The target is a bacterial recombinase family protein.

Target sequence: MLVGYARVSTSEQCLDMQKDALLKAGCEKVFTDIISGSKAEREGLGEAMQFIRQGDTLVVWKLDRLGRSLKHLIEIVTLLQKSNIELRSLQENIDTTSSSGKLAFHLFSALAEFERELIRERTK

Starting antibody Fv, with residues numbered sequentially along VH and along VL: VH: EVQLVQSGAEVKKPGDSLKISCKGSGYDLSDVRLGWVRQKPGKGLEWMGIILPEYSSTRYSPSSLGQVSISVDKSISTAYLQWSSLKASDTAMYYCARGDLGGKYKGSRYLIDYWGQGTLVTVSS VL: QSVLTQPPSVSAAPGQKVTISCSGSNSNIGSDSVSWYQQLPETAPKLLIYEDSKRPSGIPDRFSGSKSGTSATLGITGLQTGDEADYYCGTRDDSLVTAVFGTGTKVTVL

In silico complex, binder last:
């Protein structure tokens, strides 16, 4: 199943465009977040993670809709890997079901593991 | 080692408010689900609801929606189950539950890998 | 409310085998992994089987799980008096986006 996630920081005009693109790409369900100001609420992503199953694909318009920073993206990619969920980004043309997309996903997974090791050492 | 330590037994009257707690240790809140399972006297297990602490995402069973509130204080790794007005039918054992989002038990979305010791709530007039 | 159906009780003599069925639907057992929980008298439940058939560390191999279609089965061989407990199956229901438990089965050792 393709499950979409859309996020905007300002207006619903951008949200409608992302939702339309995700539905056109074949997403059966789309979850959304609206981030106002500096708030980093991710309730829509949390609902997507509760809905989505092993073997499903999370689809986003761009990777920057999934995370605000490299660290944030690594956290989310780590959760997707742990949950055996594929990732697809429409604008970057990343699809972890393809060989090139798998390489990108493995690189994110390696970065996520390295960062987790650094955090563990710091909390000791 | 993962530990879930719940608050002590409660004896209450109908209409009372109550907040019971579950303090966790030995894991990272960003990688888990926390939730509550109720067991009424002589009955089976009943899921009440789950929270993803990292995302502030909460799901309730139909029987629990609007009846209880699930929350987490991330600074002290403590989950809560809260009633604004208890009923006699709320008499039950309440278990804190933990699930890993995708770690050791990969592919088991609502698996409960650790349970708290239980909090007995008795509501009688 | 989606409920997984289990027999209320099963019994056998020590050393024998019991099986516990768990009947669901395509929206739960048919689509998601099944787990099993053991609740000894006056204790909290504990995880017994995950991902349909896998055992956590410390669970002896006389406990086994399987799944076929919309049904799951827990098997206990070499039955011991310490196995007297209530057993629950559990999974996710996709249509409700919620966890569900079976009705529970009491195992009695004769």
């Amino acid at each position: 199943m393709l499950v979409g996630y859309a996020r905007v920081s300002t207006s619903e005009q951008c949200l409608d465009m992302q939702k339309d693109a995700l539905l056109k790409a074949g997403c059966e369900k789309v979850f959304t977040d609206i981030i106002s100001g500096s708030k980093a609420e991710r309730e829509g992503l949390g609902e997507a993670m509760q809905f989505i199953r092993q073997g499903d694909t999370l689809v986003v318009w761009k990777l920057d809709r999934l995370g605000r920073s490299l660290k944030h993206l690594i956290e989310i990619v780590t959760l997707l890997q742990k949950s055996n969920i594929e990732l697809r980004s429409l604008q970057e043309n990343i699809d972890t079901t393809s060989s090139s997309g798998k390489l990108a996903f493995h690189l994110f997974s390696a970065l996520a593991e390295f960062e987790r090791e650094l955090i563990r050492e710091r909390t000791k | 080692e993962v530990q879930l330590v719940q608050s002590g037994a409660e004896v209450k009257k109908p209409g009372d408010s109550l907040k019971i707690s579950c303090k966790g240790s030995g894991y990272d809140l960003s990688d888990v689900r926390l939730g509550w399972v109720r067991q009424k006297p002589g009955k089976g297990l009943e899921w009440m609801g789950i929270i993803l602490p990292e995302y502030s995402s909460t799901r309730y069973s139909p029987s629990s929606l609007g009846q209880v509130s699930i929350s987490v204080d991330k600074s002290i790794s403590t989950a809560y189950l809260q009633w604004s007005s208890l009923k006699a039918s709320d008499t039950a054992m309440y278990y804190c539950a933990r699930g890993d989002l995708g770690g050791k038990y990969k592919g088991s979305r609502y698996l409960i890998d650790y349970w708290g010791q239980g909090t007995l709530v008795t509501v009688s007039s | 409310q989606s409920v997984l159906t289990q027999p209320p009780s099963v019994s056998a003599a020590p050393g024998q085998k019991v099986t516990i069925s768990c009947s669901g639907s395509n929206s739960n057992i048919g689509s998601d992994s099944v787990s099993w929980y053991q609740q000894l008298p006056e204790t909290a439940p504990k995880l017994l089987i995950y991902e349909d058939s896998k055992r956590p560390s410390g669970i002896p191999d006389r406990f086994s799980g399987s799944k076929s279609g919309t049904s799951a089965t827990l098997g206990i061989t070499g039955l011991q008096t310490g196995d007297e407990a209530d057993y629950y199956c559990g999974t996710r229901d996709d249509s409700l986006v919620t966890a569900v438990f079976g009705t529970g089965t009491k195992v009695t050792v004769l």

All structures and binding effects described here come from computation, and none should be taken as an experimental result.

## Mutant 1: VH 58 and 103, VL 31

The substitutions are VH threonine 58 to asparagine, VH glycine 103 to proline and VL serine 31 to glycine. Together they are predicted to diminish binding, and the starting design remains the current lead.

In the lead, VH Thr58 in CDR-H2 only grazes target Glu47 and Gln50, and VH Gly103 in CDR-H3 grazes target Lys82. VL Ser31 in CDR-L1 hydrogen-bonds through its backbone to target Arg53. The mutant cannot be placed reliably on the target, so its contacts are unknown. Proline restricts a backbone and glycine loosens it, which might disturb these loops, but no one substitution can be blamed.

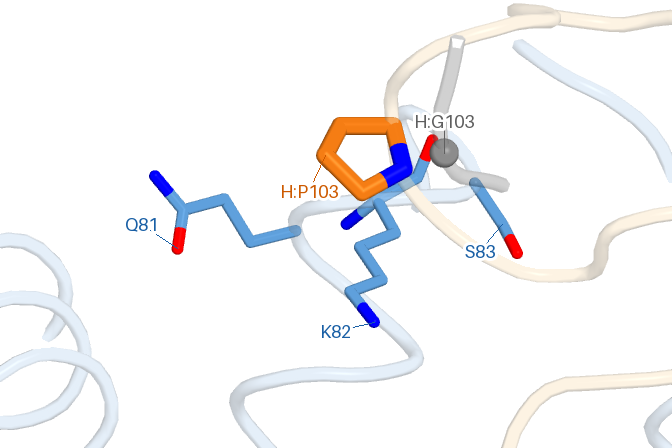
VH glycine 103 to proline, overlaid on the earlier pose near target Gln81, Lys82 and Ser83, with the old side chain in gray, the new one in orange and target residues in blue. Dashes in these pictures mark polar contacts in a single prediction; some don't hold up in repeat predictions, and the text doesn't count them.

## Mutant 2: VH 54

Changing VH glutamate 54 to phenylalanine is predicted to boost binding greatly, and this mutant becomes the current lead.

VH Glu54, in CDR-H2, forms a salt bridge with target Arg42 but also sits near the like charge of target Glu75. The phenylalanine rests against Glu75, Ile76 and Leu79 on a target helix. Removing the repulsion and covering a largely hydrophobic patch probably outweigh the lost salt bridge. Elsewhere, the VH Gly107 backbone gains a hydrogen bond to target Gln54. VH Tyr55 loses contact with target Gly46, VH Lys106 with target Lys82, and VH Tyr110 gives up its hydrogen bond to target Gln50.

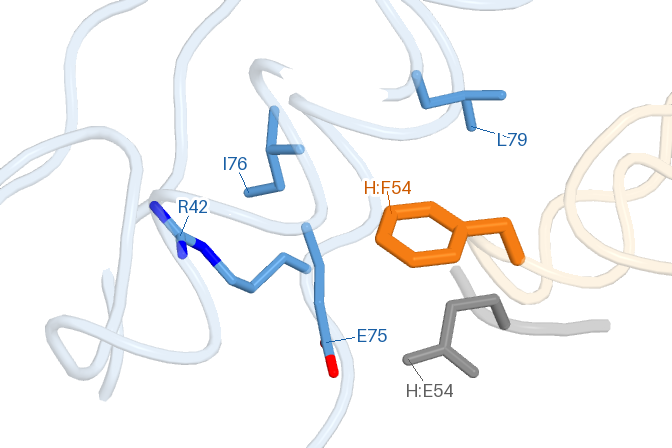
VH glutamate 54 to phenylalanine, with target Arg42, Glu75, Ile76 and Leu79.

## Mutant 3: VL 32, 92 and 94

This mutant combines VL aspartate 32 to glycine, VL arginine 92 to threonine and VL aspartate 94 to asparagine. It is predicted to be very harmful and is dropped.

In the current lead, VL Asp32 in CDR-L1 and VL Asp94 in CDR-L3 both form salt bridges with target Arg53. VL Arg92 lies against target Phe51 and hydrogen-bonds to its backbone, despite being near the positive charge of Arg53. No dependable binding arrangement emerges for the mutant. Losing both acidic partners of Arg53 and the long arginine side chain plausibly unseats the light chain, though their separate effects are unresolved.

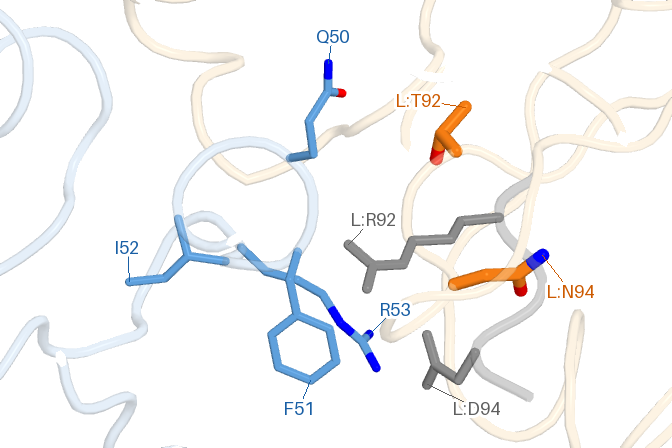
VL arginine 92 to threonine and aspartate 94 to asparagine, overlaid on the earlier pose beside target Gln50, Phe51, Ile52 and Arg53.

## Mutant 4: VH 57, VL 32 and 92

Here the substitutions are VH serine 57 to tyrosine, VL aspartate 32 to histidine and VL arginine 92 to leucine. The set is predicted to diminish binding sharply, so the current lead stands.

VH Ser57 in CDR-H2 fits against target Gly46 and hydrogen-bonds to that residue's backbone and to target Gln50. Tyrosine touches target Glu43, Gly46 and Glu47 but makes none of these bonds. Neither VL His32 nor VL Leu92 holds a lasting contact with the target. The antibody shifts, breaking the links from VL Ser31 and VL Asp94 to target Arg53 and from VH Gly107 to target Gln54. The bulky ring may crowd the helix, but the light chain substitutions could equally be responsible.

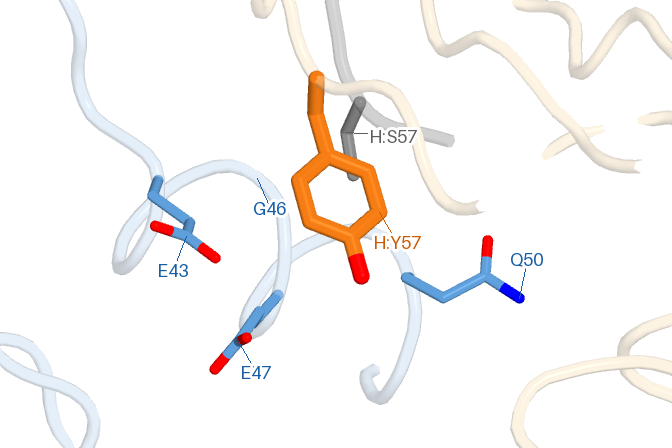
VH serine 57 to tyrosine, with target Glu43, Gly46, Glu47 and Gln50.

## Mutant 5: VL 92

On its own, VL arginine 92 to asparagine is predicted to be harmful, and it is not kept.

The arginine's packing against target Phe51 and its hydrogen bond to that backbone both disappear, and asparagine finds no stable partner on the target. VH Arg33 gains a hydrogen bond to the backbone of target Met49, which is apparently not enough to compensate. The arginine's reach to Phe51 seems to be worth more than relief from the nearby charge of target Arg53. That would also fit the threonine and leucine mutants at this position.

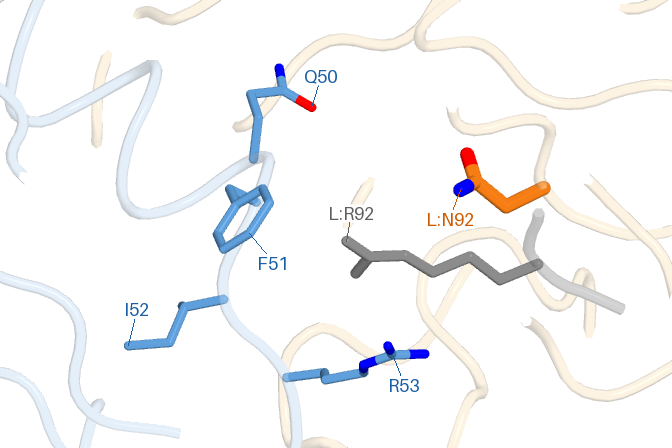
VL arginine 92 to asparagine, with target Gln50, Phe51, Ile52 and Arg53.

## Mutant 6: VH 55, 57 and 109

VH tyrosine 55 to threonine, VH serine 57 to lysine and VH arginine 109 to asparagine are made together and are predicted to be severely harmful. The current lead is unchanged.

In the lead, VH Tyr55 in CDR-H2 covers target Leu45, Met49 and Leu79, while VH Ser57 bonds to target Gly46 and Gln50. VH Arg109 in CDR-H3 lies along target Ile52 and Arg53 and hydrogen-bonds to the Ile52 backbone. The mutant's position on the target is uncertain. Threonine and asparagine may be too short to preserve these contacts, and lysine too long for the serine's site.

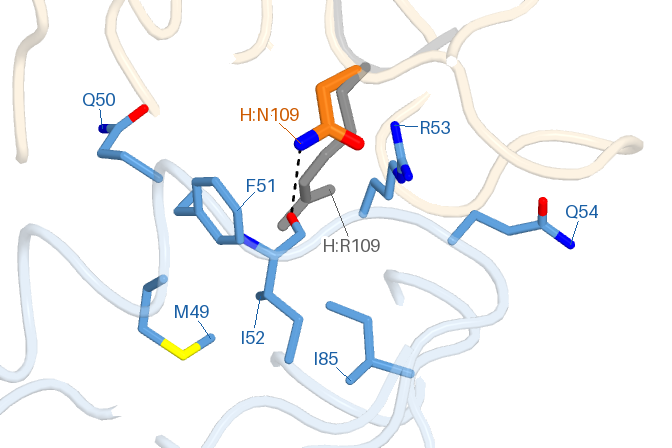
VH arginine 109 to asparagine, with target Met49 through Gln54 and Ile85.

## Mutant 7: VH 58 and 109, VL 31

With VH threonine 58 to tyrosine, VH arginine 109 to lysine and VL serine 31 to aspartate, the substitutions are predicted to diminish binding heavily. None is carried forward.

The original residues make glancing contact with target Glu47 and Gln50 (VH Thr58), bond to the target Ile52 backbone (VH Arg109) and bond to target Arg53 (VL Ser31). No trustworthy pose is available for comparison. Lysine keeps the charge of arginine but lacks its flat, hydrogen-bonding guanidinium group. That could matter, as the asparagine mutant also lacks it, but neither mutant tests VH position 109 alone.

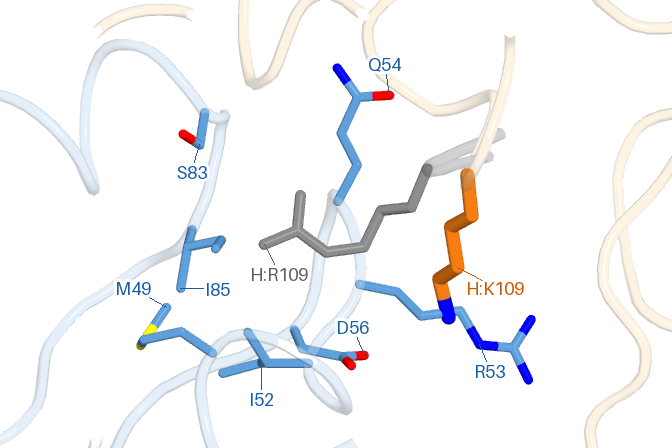
VH arginine 109 to lysine, overlaid on the earlier pose near target Met49, Ile52, Arg53 and Gln54.

## Mutant 8: VH 55 and 101

The pair VH tyrosine 55 to phenylalanine and VH leucine 101 to phenylalanine is predicted to be helpful. Both substitutions enter the current lead.

VH Phe55 touches the same target residues as the tyrosine, Leu45, Met49 and Leu79, so the hydroxyl appears dispensable on this nonpolar surface. In CDR-H3, VH Leu101 contributes only a backbone hydrogen bond to target Ser83. Phenylalanine keeps that bond and adds packing against target Leu79. Fuller burial of the hydrophobic patch is a reasonable explanation, although the credit cannot be divided between the two substitutions.

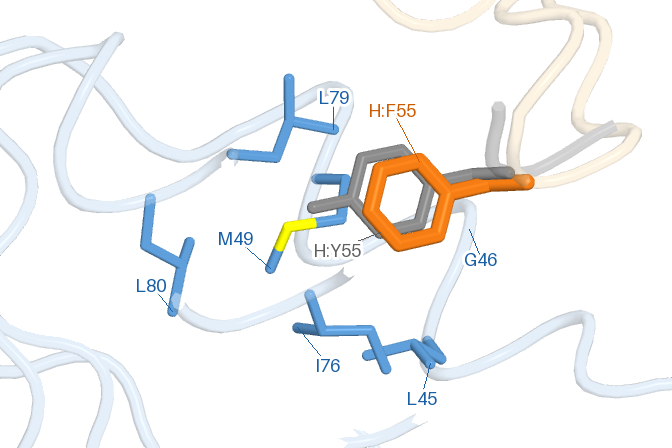
VH tyrosine 55 to phenylalanine, with target Leu45, Met49, Ile76 and Leu79.

## Mutant 9: VH 102

VH glycine 102 to alanine is predicted to be harmless, with no clear gain, and the current lead keeps its glycine.

The glycine, in CDR-H3, only skims target Leu79, Lys82 and Ser83, whereas alanine packs against all three. There appears to be room for a methyl group, but the closer contact does not noticeably change predicted binding.

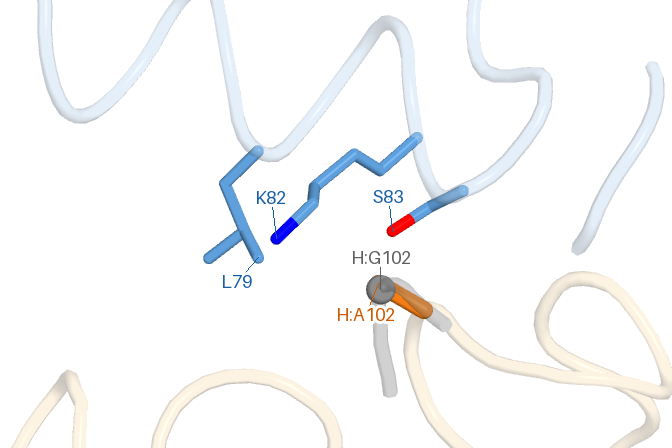
VH glycine 102 to alanine, with target Leu79, Lys82 and Ser83.

## Mutant 10: VH 56, 99 and 102

This mutant carries VH serine 56 to asparagine, VH glycine 99 to serine and VH glycine 102 to alanine. It is predicted to boost binding and becomes the current lead, with all three retained.

In CDR-H2, VH position 56 goes from no lasting contact to a light touch on target Glu41. VH position 99 in CDR-H3 has no persistent target contact with either residue. VH Ala102 packs against target Leu79 and Lys82, which the glycine only skims. Since that alanine is neutral alone, the gain presumably needs at least one of the other substitutions. The contacts do not explain it, though replacing two glycines might steady CDR-H3.

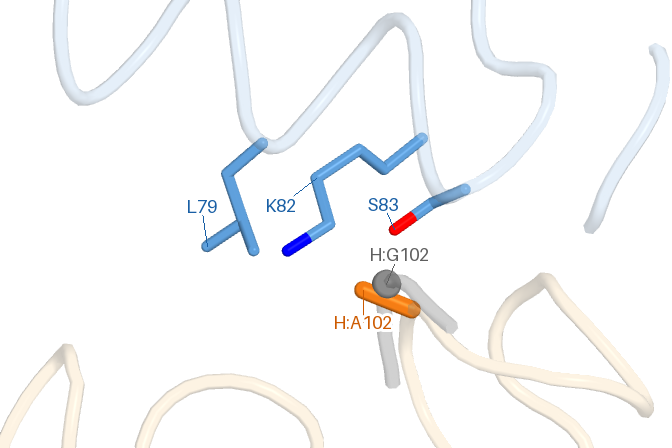
VH glycine 102 to alanine in the triple mutant, with target Leu79, Lys82 and Ser83.

## Mutant 11: VL 31

Substituting VL serine 31 to alanine is predicted to be harmless, leaving binding about the same. The serine stays in the current lead.

Both residues hydrogen-bond to target Arg53 through their backbone, which suggests that the serine hydroxyl is not needed. Glycine and aspartate at this position appear only alongside other substitutions, so their own effects remain unknown.

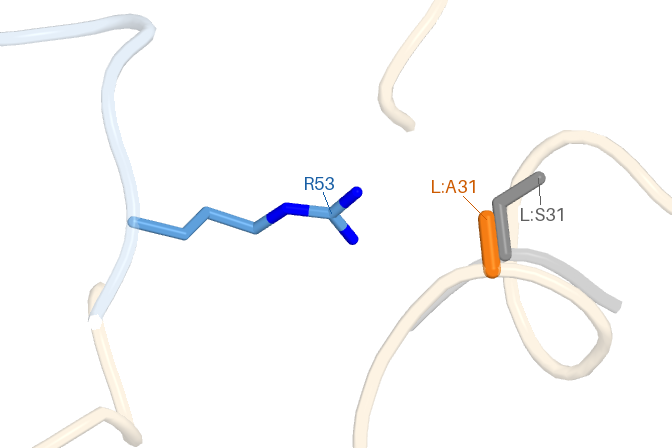
VL serine 31 to alanine, with target Arg53.

## Mutant 12: VH 30, 55 and 108

The combination of VH serine 30 to glycine, VH phenylalanine 55 to leucine and VH serine 108 to phenylalanine is predicted to be strongly harmful and is set aside.

VH position 30 in CDR-H1 grazes target Leu79 either way. VH Leu55 keeps target Leu45 and Met49 and picks up Gly46, but no longer reaches Leu79. VH Phe108 in CDR-H3 loses the serine's faint contact with target Gln54. In addition, VH Leu52 comes away from target Met49 and Gln50, and VL Val97 from Gln50. An aromatic ring at VH 55 may be needed to span the patch, which fits the tyrosine and threonine results, but the other substitutions may contribute.

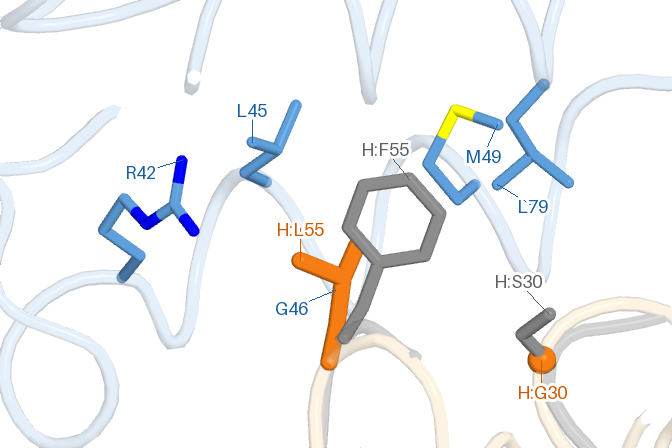
VH phenylalanine 55 to leucine and serine 30 to glycine, with target Leu45, Gly46, Met49 and Leu79.

## Mutant 13: VH 30

For VH serine 30 to lysine, the effect on binding is predicted to be neutral, and the current lead is retained.

Serine and lysine each make only marginal contact with target Leu79. This position probably lies at the rim of the interface, where a long charged side chain can point into solvent.

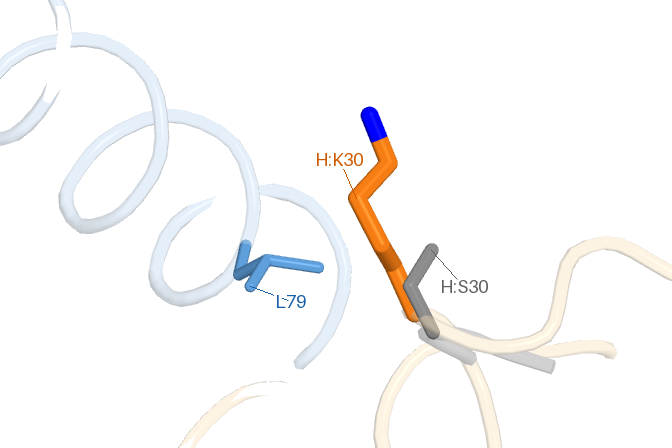
VH serine 30 to lysine, with target Leu79.

## Mutant 14: VH 31

Reversing a charge with VH aspartate 31 to lysine is predicted to diminish binding, so the aspartate stays.

VH Asp31 in CDR-H1 forms a salt bridge with target Lys82. The new lysine still touches Lys82, but sets a positive charge against another, which likely accounts for much of the loss. Also gone are the hydrogen bond from VH Arg33 to target Gln50 and the packing of VH Ala102 on target Lys82 and of VL Arg92 on target Phe51.

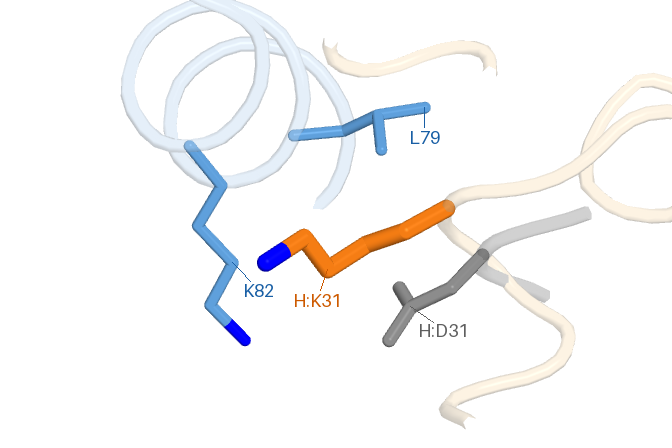
VH aspartate 31 to lysine, with target Leu79 and Lys82.

## The final design and what the predictions favor

Mutant 10 is the best design overall. Relative to the start, it carries Phe54, Phe55, Asn56, Ser99, Phe101 and Ala102 in VH, with VL unchanged. It is predicted to bind far better than the starting design, and confidence in its modelled interface is moderate.

Final sequence: VH: EVQLVQSGAEVKKPGDSLKISCKGSGYDLSDVRLGWVRQKPGKGLEWMGIILPFFNSTRYSPSSLGQVSISVDKSISTAYLQWSSLKASDTAMYYCARSDFAGKYKGSRYLIDYWGQGTLVTVSS VL: QSVLTQPPSVSAAPGQKVTISCSGSNSNIGSDSVSWYQQLPETAPKLLIYEDSKRPSGIPDRFSGSKSGTSATLGITGLQTGDEADYYCGTRDDSLVTAVFGTGTKVTVL

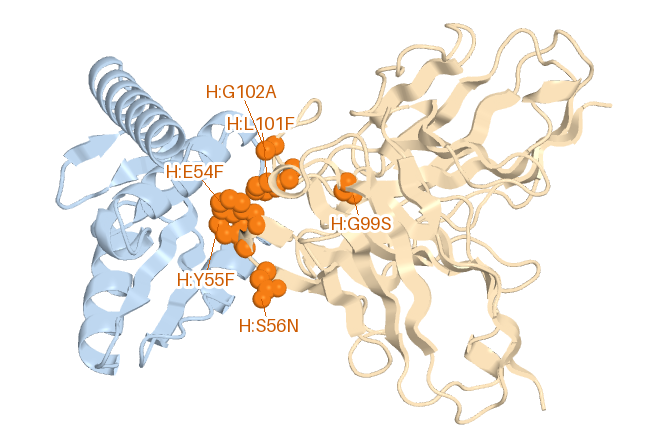
The final complex, with the target in pale blue, the antibody in pale orange and the side chains that differ from the start as orange spheres.

The predictions favor aromatic cover for the hydrophobic patch formed by target Leu45, Met49, Ile76 and Leu79. VH Phe54, Phe55 and Phe101 all meet Leu79, and the evidence is clearest for VH Phe54, the only substitution predicted to help on its own.

Around this patch, the predictions favor complementary charges: VH Asp31 for target Lys82, VH Arg59 for target Glu47 and VL Asp94 for target Arg53. Of these, only VH Asp31 is tested alone. Target Gln50 takes hydrogen bonds from VH Arg33, Ser57 and Tyr110, and target Phe51 is best served by the long side chain of VL Arg92. VH position 30 tolerates lysine and VL position 31 tolerates alanine, without predicted gain.

The predictions disfavor an acid at VH 54 beside target Glu75, a lysine at VH 31 facing target Lys82, and a shorter side chain at VL 92. On weaker evidence from combined substitutions, they also argue against a nonaromatic residue at VH 55, a large one at VH 57, replacing VH Arg109, and removing the VL aspartates near target Arg53.